Client: The target is a DUF559 domain-containing protein from Caulobacter sp. NIBR1757.

Target sequence: MSPPEVLLWSRLKRLRAQGFHFRRQTPFRGYYLDFVCFSRRLVVEVDGGQHAEDEAARHDAVRDAVLRREGFQVLRFWAGTVMGQPSEVMDAIADALARRPALRAPP

Starting nanobody, numbered sequentially like the target: EVQLVESGGGVVQPGGSLRLSCVASRIIFRLVNMAWYRQTPGNQRDWLATIYPNGSTNYADSVKGRFTVSRDNAKNTVYLQMNSLRPEDTALYYCRDDTLDYWGQGTLVTVSS

Predicted starting complex, target first:
């Protein structure tokens, strides 16, 4: 994992106390997800800060469309923001988690 | 709730210019990547440009050199300056918070003589 991903993971693990369980580097539908909370269908991705060519931008859009069709929300933070403003990133993630319906198993 | 409100669309002659604005509310604007997309009827939304929190930018090849994205963090506003407009630029233009995955309602641009 890159340094921004290591930092973000250390913060995301703390959300377990609030009932939010993240997985890292998780395979899903032929893609690897940086971080995912399955119970709230929330994916958090770190954008490495490289300016995408058209092909890279289309690939990301195709993956995100697959995830959205499955009911996932994808949050994408620039690596510089993760490193420089981690508490604000965590506030945004916590807010997104709070707005998403919990995935309940049938009785 | 996050809201993104686009404005500045309208009718313009070929070769003309327009400046679109998108005002964001209820977000930490300095945190987010902002983007512009456009859509013609029956097609998917096409990515045009992204602007990152540090002001760096990326453009689709189709608009590079004609369109310029900028942001004003003090006003929670992102802009799209569109120059040398052509009839094929006619579309509904959307502002997107690419970090938190929020979309505006769109503003219509019509390039017609």
């Amino acid at each position: 994992m890159s340094p921004p991903e290591v930092l973000l993971w250390s913060r995301l693990k703390r959300l377990r106390a609030q009932g939010f369980h993240f997985r890292r580097q998780t395979p899903f539908r032929g893609y690897y997800l940086d971080f995912v909370c399955f119970s709230r269908r929330l994916v958090v991705e770190v954008d490495g800060g490289q300016h995408a060519e058209d092909e890279a931008a289309r690939h990301d859009a195709v993956r995100d469309a697959v995830l959205r069709r499955e009911g996932f929300q994808v949050l994408r933070f620039w690596a510089g923001t993760v490193m420089g403003q981690p508490s604000e990133v965590m506030d945004a993630i916590a807010d997104a988690l709070a707005r998403r319906p919990a995935l309940r198993a049938p009785p | 709730e996050v809201q993104l409100v686009e404005s500045g669309g309208g009718v313009v002659q070929p070769g003309g210019s327009l400046r679109l604005s998108c005002v964001a509310s209820r977000i930490i604007f300095r945190l987010v990547n902002m983007a512009w997309y456009r859509q013609t009827p029956g097609n998917q939304r096409d990515w045009l440009a992204t602007i990152y929190p540090n002001g760096s930018t990326n453009y689709a090849d189709s608009v590079k050199g004609r369109f310029t994205v900028s942001r004003d963090n003090a006003k929670n506003t992102v802009y799209l300056q569109m120059n040398s407009l052509r009839p094929e630029d006619t579309a509904l233009y959307y502002c997107r918070d690419d970090t938190l995955d929020y979309w505006g309602q769109g503003t219509l641009v019509t390039v017609s003589s």

Consultant: All the structures and outcomes I describe are computed, and none comes from an experiment.

Client: In the nanobody's CDR2, Asn54 rests against the target's Trp78. What does N54Y do?

Consultant: The variant ranks far lower than the starting design. No reliable binding arrangement emerges, so there are no new contacts to interpret. Tyrosine may be too bulky for this spot beside Trp78.

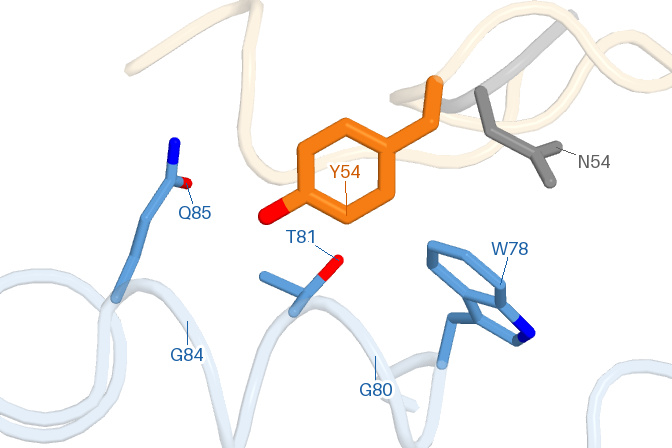
N54Y near target Trp78, Thr81 and Gln85, with the old side chain in gray, the new one in orange and target residues in blue. In every panel, a dashed line is a polar contact in that particular model; the text counts only contacts that most of the models share.

Client: Further along CDR2, Asn58 touches the target's His51. How does N58Y fare?

Consultant: It is predicted to boost binding and becomes the best design so far. Tyr58 lies against Ala52 in a target loop. The ring probably covers alanine's methyl group better than a short, polar amide can.

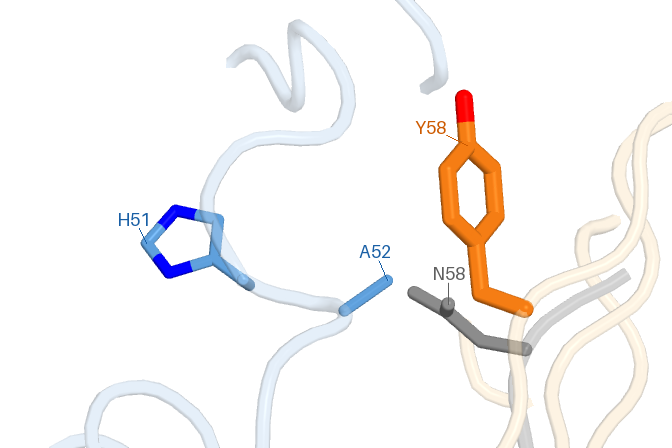
N58Y with target His51 and Ala52.

Client: Keeping Tyr58, what about Y52T? This CDR2 tyrosine hydrogen-bonds to the target's Asp47 and also contacts Gly49 and Trp78.

Consultant: That ranks far below the best design so far, and the nanobody's placement becomes uncertain. Threonine retains a hydroxyl, but likely lacks both the reach to bring it to Asp47 and the surface to replace the ring.

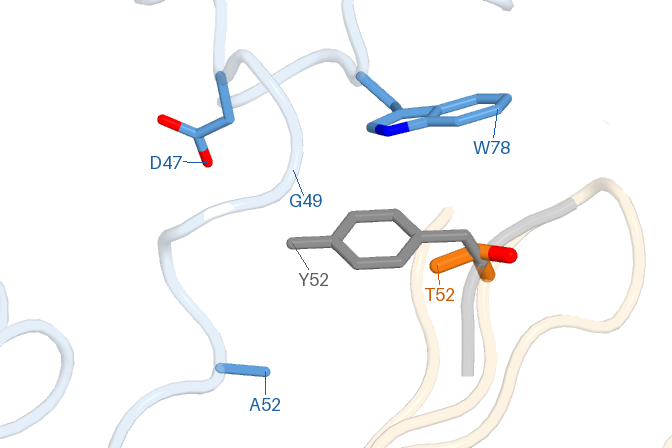
Y52T among target Asp47, Gly49, Ala52 and Trp78.

Client: Its neighbor Pro53 also leans on the target's Trp78. What happens with P53L?

Consultant: The mutation is predicted to diminish binding sharply, leaving no dependable model of the complex. Both residues are nonpolar, but proline is compact and restricts the backbone, so it may hold CDR2 in a shape that fits Trp78.

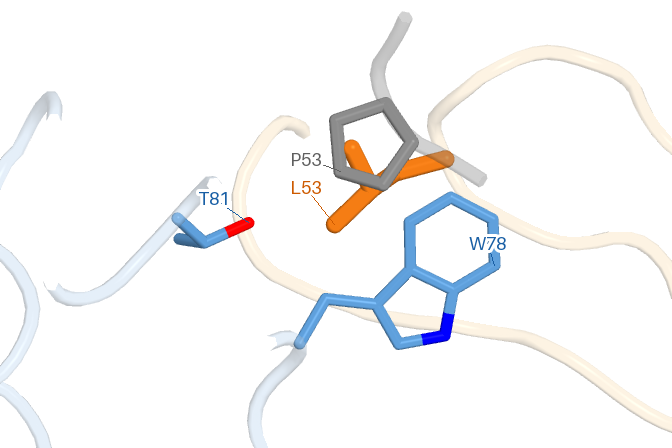
P53L beside target Trp78 and Thr81.

Client: In CDR3, Thr99 hydrogen-bonds with the backbone of the target's Arg76 and sits against Arg76 and Phe77. The nanobody's Asp101 forms a salt bridge with the target's Arg68. And T99W+D101E?

Consultant: Together they rank much lower, with no convincing fit to the target. Tryptophan could crowd the close backbone pairing, while glutamate keeps the charge but could misplace it. This variant cannot separate the two effects.

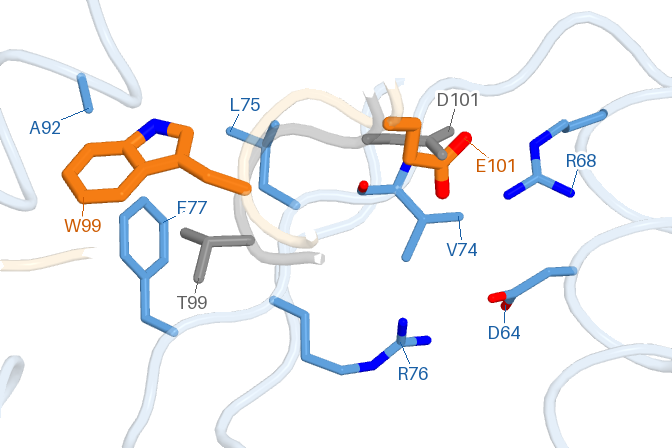
T99W+D101E laid onto the earlier design's pose, near target Arg68, Arg76 and Phe77.

Client: In CDR1, Ile28 grazes the target's Glu88, and Leu31 nestles against Thr81, Gln85 and Glu88. What comes of I28N+L31H?

Consultant: The pair is predicted to diminish binding greatly. Asn28 still only grazes Glu88, His31 merely brushes the leucine's partners, and the nanobody's Arg30 loses its salt bridge to Glu88. Replacing two nonpolar side chains with polar ones seems to loosen CDR1, though either could be responsible.

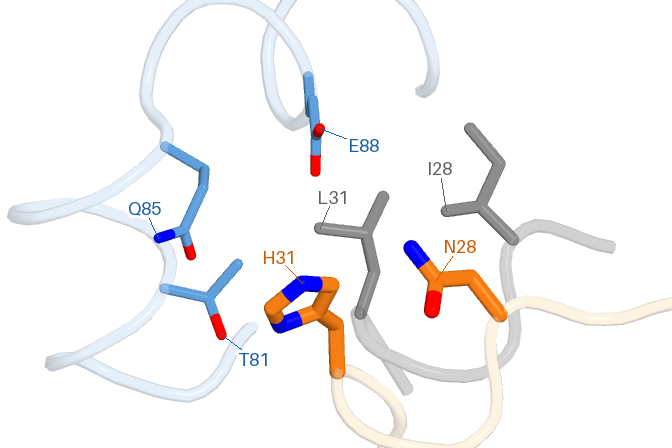
I28N+L31H facing target Thr81, Gln85 and Glu88.

Client: Take P53K+D98Y. The nanobody's Pro53 contacts the target's Trp78, and Asp98 in CDR3 makes only faint contact with the target's Arg76.

Consultant: This variant ranks far lower and finds no well-defined position on the target. Losing the proline could be enough, as P53L suggests. Removing a negative charge near Arg76 might add to the cost.

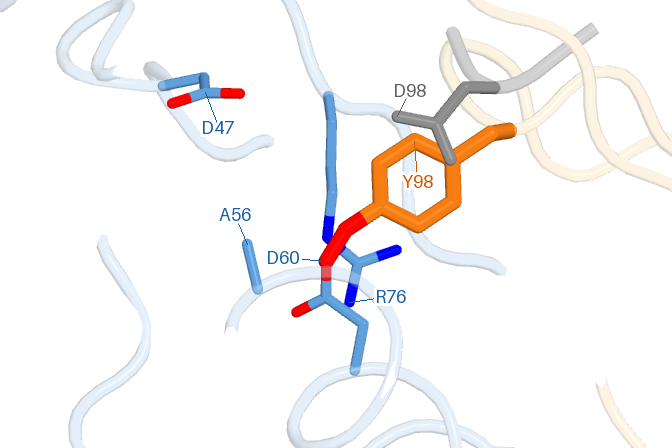
D98Y with target Asp47, Asp60 and Arg76.

Client: What about L31Y+Y52N? The nanobody's Leu31 meets the target's Thr81, Gln85 and Glu88, while Tyr52 bonds to the target's Asp47 and lies against Gly49 and Trp78.

Consultant: It is predicted to diminish binding severely, and the modelled complex is too uncertain to read. Like threonine, asparagine is probably too short to stand in for Tyr52. That leaves the separate effect of Tyr31 unknown.

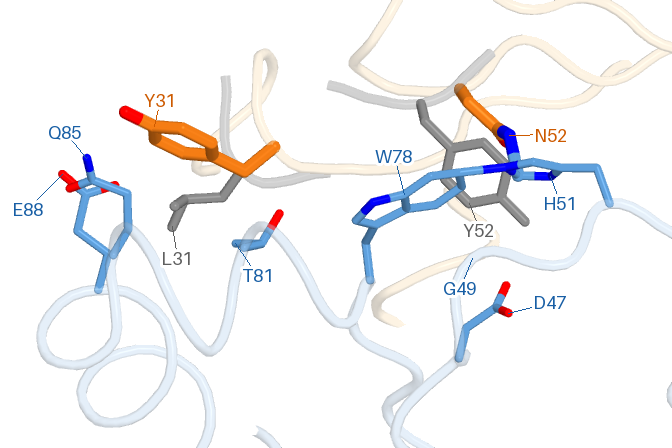
L31Y+Y52N near target Asp47, Trp78, Thr81, Gln85 and Glu88.

Client: Since the nanobody's Asp98 hardly touches the target's Arg76, how does D98G do?

Consultant: It ranks lower, though the drop is not drastic. Gly98 makes similarly faint contact with Arg76, so the contacts don't explain the result. Aspartate may attract the arginine without packing closely, or glycine may make CDR3 too flexible.

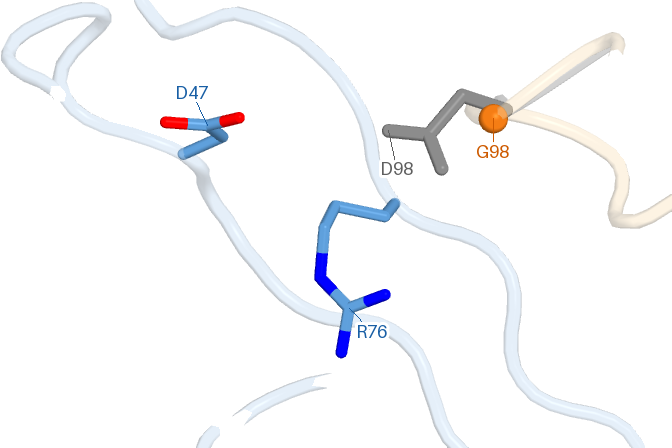
D98G near target Asp47 and Arg76.

Client: And D101P, at the CDR3 aspartate that pairs with the target's Arg68?

Consultant: Here the prediction is for greatly diminished binding, without a trustworthy arrangement of the two proteins. Proline cannot form the salt bridge to this helix residue, and it also constrains the backbone. Either change could unsettle CDR3.

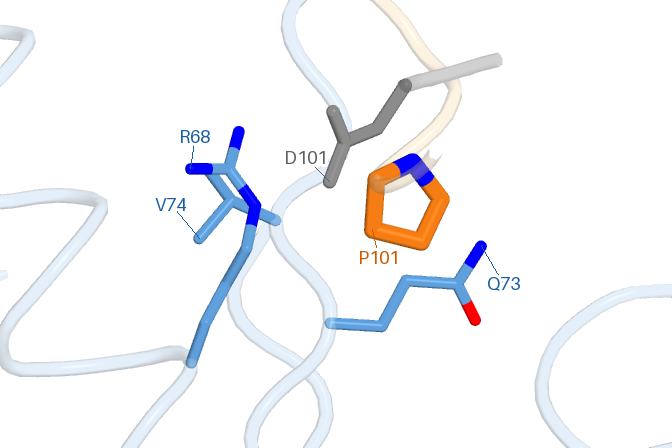
D101P laid onto the earlier design's pose, with target Arg68, Gln73 and Val74.

Client: What does Y52P do to the nanobody, given that tyrosine's hydrogen bond to the target's Asp47 and its contacts with Gly49 and Trp78?

Consultant: It ranks much lower, and the nanobody has no clear docking position. Proline offers neither a hydroxyl nor an aromatic ring. Together with the threonine and asparagine variants, this suggests that the site needs tyrosine's length and broad face.

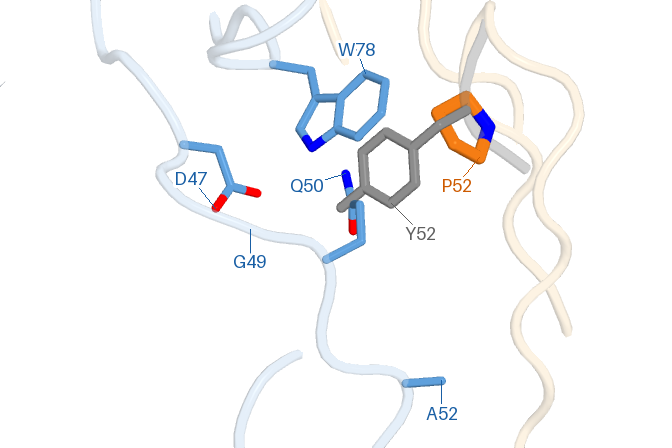
Y52P among target Asp47, Gly49, Ala52 and Trp78.

Client: Asn33 in CDR1 lightly brushes the target's Asp47, Arg76 and Trp78. What is the result of N33D?

Consultant: A steep fall: it ranks far lower and yields no credible complex. The shape hardly changes, but aspartate gives up the amide's hydrogen-bond donor and brings a negative charge near Asp47. Either may matter, even at a position with such light contacts.

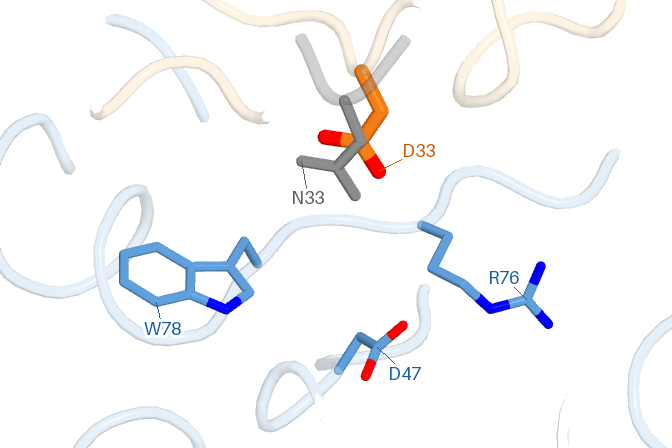
N33D beside target Asp47, Arg76 and Trp78.

Client: Leu100 in CDR3 just skims the target's Gln73, Leu75 and Phe77. How about L100F?

Consultant: This ranks higher, so Phe100 joins Tyr58 in the best design so far. The ring settles against the target's Leu75 and Phe77 on a strand and Ala92 on a helix. It probably fills a hydrophobic patch that leucine only partly reaches. Elsewhere, the nanobody's framework Trp47 gains contact with the target's Asp54, while its Leu31 loses contact with the target's Thr81.

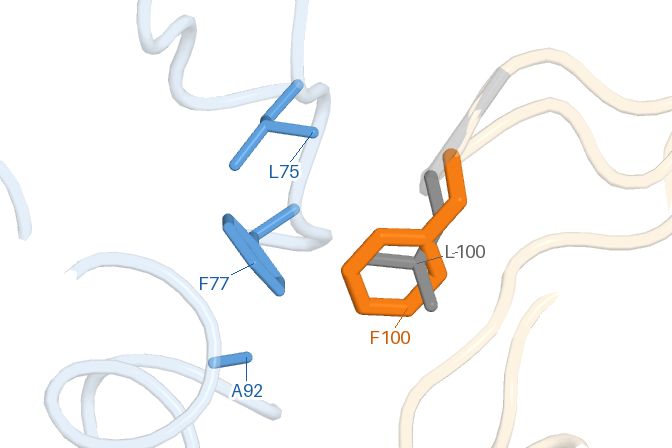
L100F with target Leu75, Phe77 and Ala92.

Client: With Phe100 in place, the nanobody's Asn54 still rests on the target's Trp78. What does N54Y do in this background?

Consultant: Again it is predicted to diminish binding substantially. This time the contacts can be read: Tyr54 touches the target's Trp78 and Gly80 and hydrogen-bonds to Gln85. They don't account for the drop, although accommodating the ring might strain CDR2. Added contacts alone do not make a design rank higher.

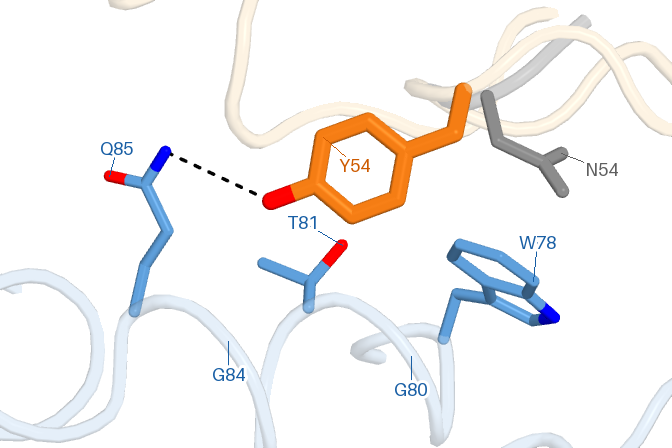
N54Y near target Trp78, Gly80 and Gln85.

Client: And N54D+S56N? In CDR2, Asn54 lies against the target's Trp78, while Ser56 has no consistent contact with the target.

Consultant: The combination is predicted to boost binding, and both mutations enter the best design so far. The nanobody's Asp54 stays against Trp78 and adds a hydrogen bond to it, and Asn56 now touches Trp78 too. Small polar side chains seem to suit this edge, and a carboxylate is a good acceptor for tryptophan's ring NH. Neither mutation can be credited alone.

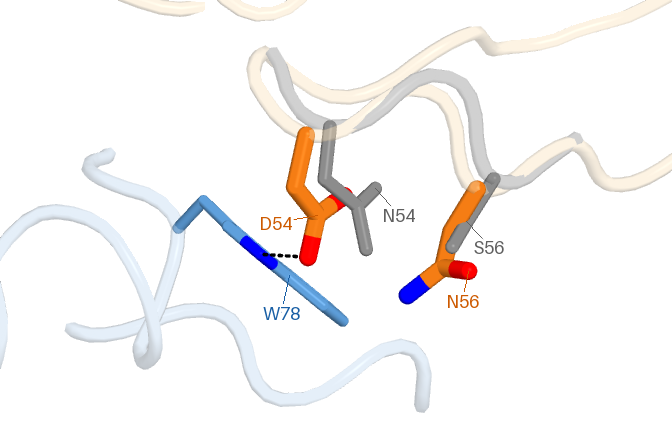
N54D+S56N around target Trp78.

Client: What about T99Y? The nanobody's Thr99 hydrogen-bonds with the backbone of the target's Arg76 and fits against Arg76 and Phe77.

Consultant: It ranks far lower, with no settled binding geometry. Threonine's hydroxyl sits close to its own backbone, so both can engage the target strand at once. A large ring probably prevents that close approach, which would also fit the variant containing T99W.

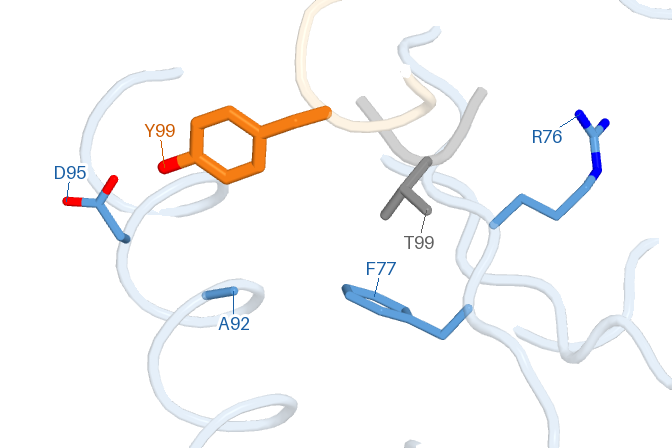
T99Y laid onto the earlier design's pose, with target Arg76, Phe77 and Ala92.

Client: Which design comes out best overall?

Consultant: The one carrying N54D+S56N+N58Y+L100F. It ranks far higher than the starting nanobody, and its interface is predicted with confidence.

Final sequence: EVQLVESGGGVVQPGGSLRLSCVASRIIFRLVNMAWYRQTPGNQRDWLATIYPDGNTYYADSVKGRFTVSRDNAKNTVYLQMNSLRPEDTALYYCRDDTFDYWGQGTLVTVSS

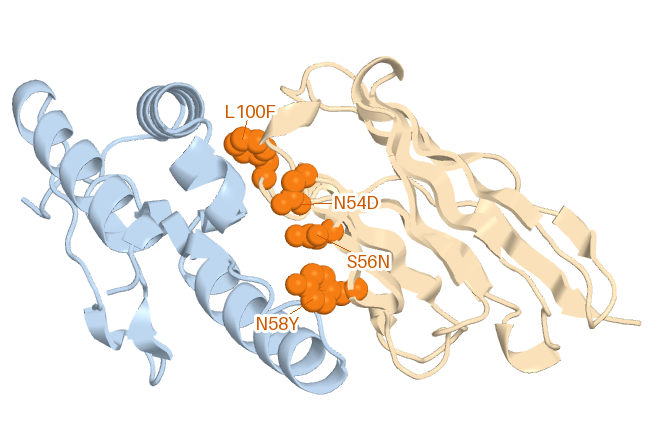
The whole final complex, with the target in pale blue, the nanobody in pale orange and side chains that differ from the start as orange spheres.

Client: So what does this target want from a binder?

Consultant: The predictions favor a close fit along the target strand from Leu75 to Trp78. In CDR3, that means a small hydroxyl-bearing residue, Thr99, bonding to the Arg76 backbone, and an aromatic Phe100 covering Leu75, Phe77 and Ala92. Acidic residues flank them: in the final model, the nanobody's Asp98 and Asp101 form salt bridges with the target's Arg76 and Arg68, respectively.

In CDR2, they favor surrounding the target's Trp78 with compact Pro53, small polar Asp54 and Asn56, and Tyr52, whose hydroxyl can reach the target's Asp47. Tyr58 and framework Trp47 add aromatic surface against the target's Ala52. In CDR1, neutral Asn33 hydrogen-bonds to the target's Arg76 backbone, while nonpolar Leu31 and positively charged Arg30 meet the target's Glu88.

The predictions argue against shrinking the nanobody's Tyr52, replacing Pro53, placing large rings at 54 or 99, adding a negative charge at 33, removing the aspartate at 98 or 101, or making 28 and 31 polar together. Extra aromatic bulk is favored at 58 and 100, where it meets nonpolar target side chains.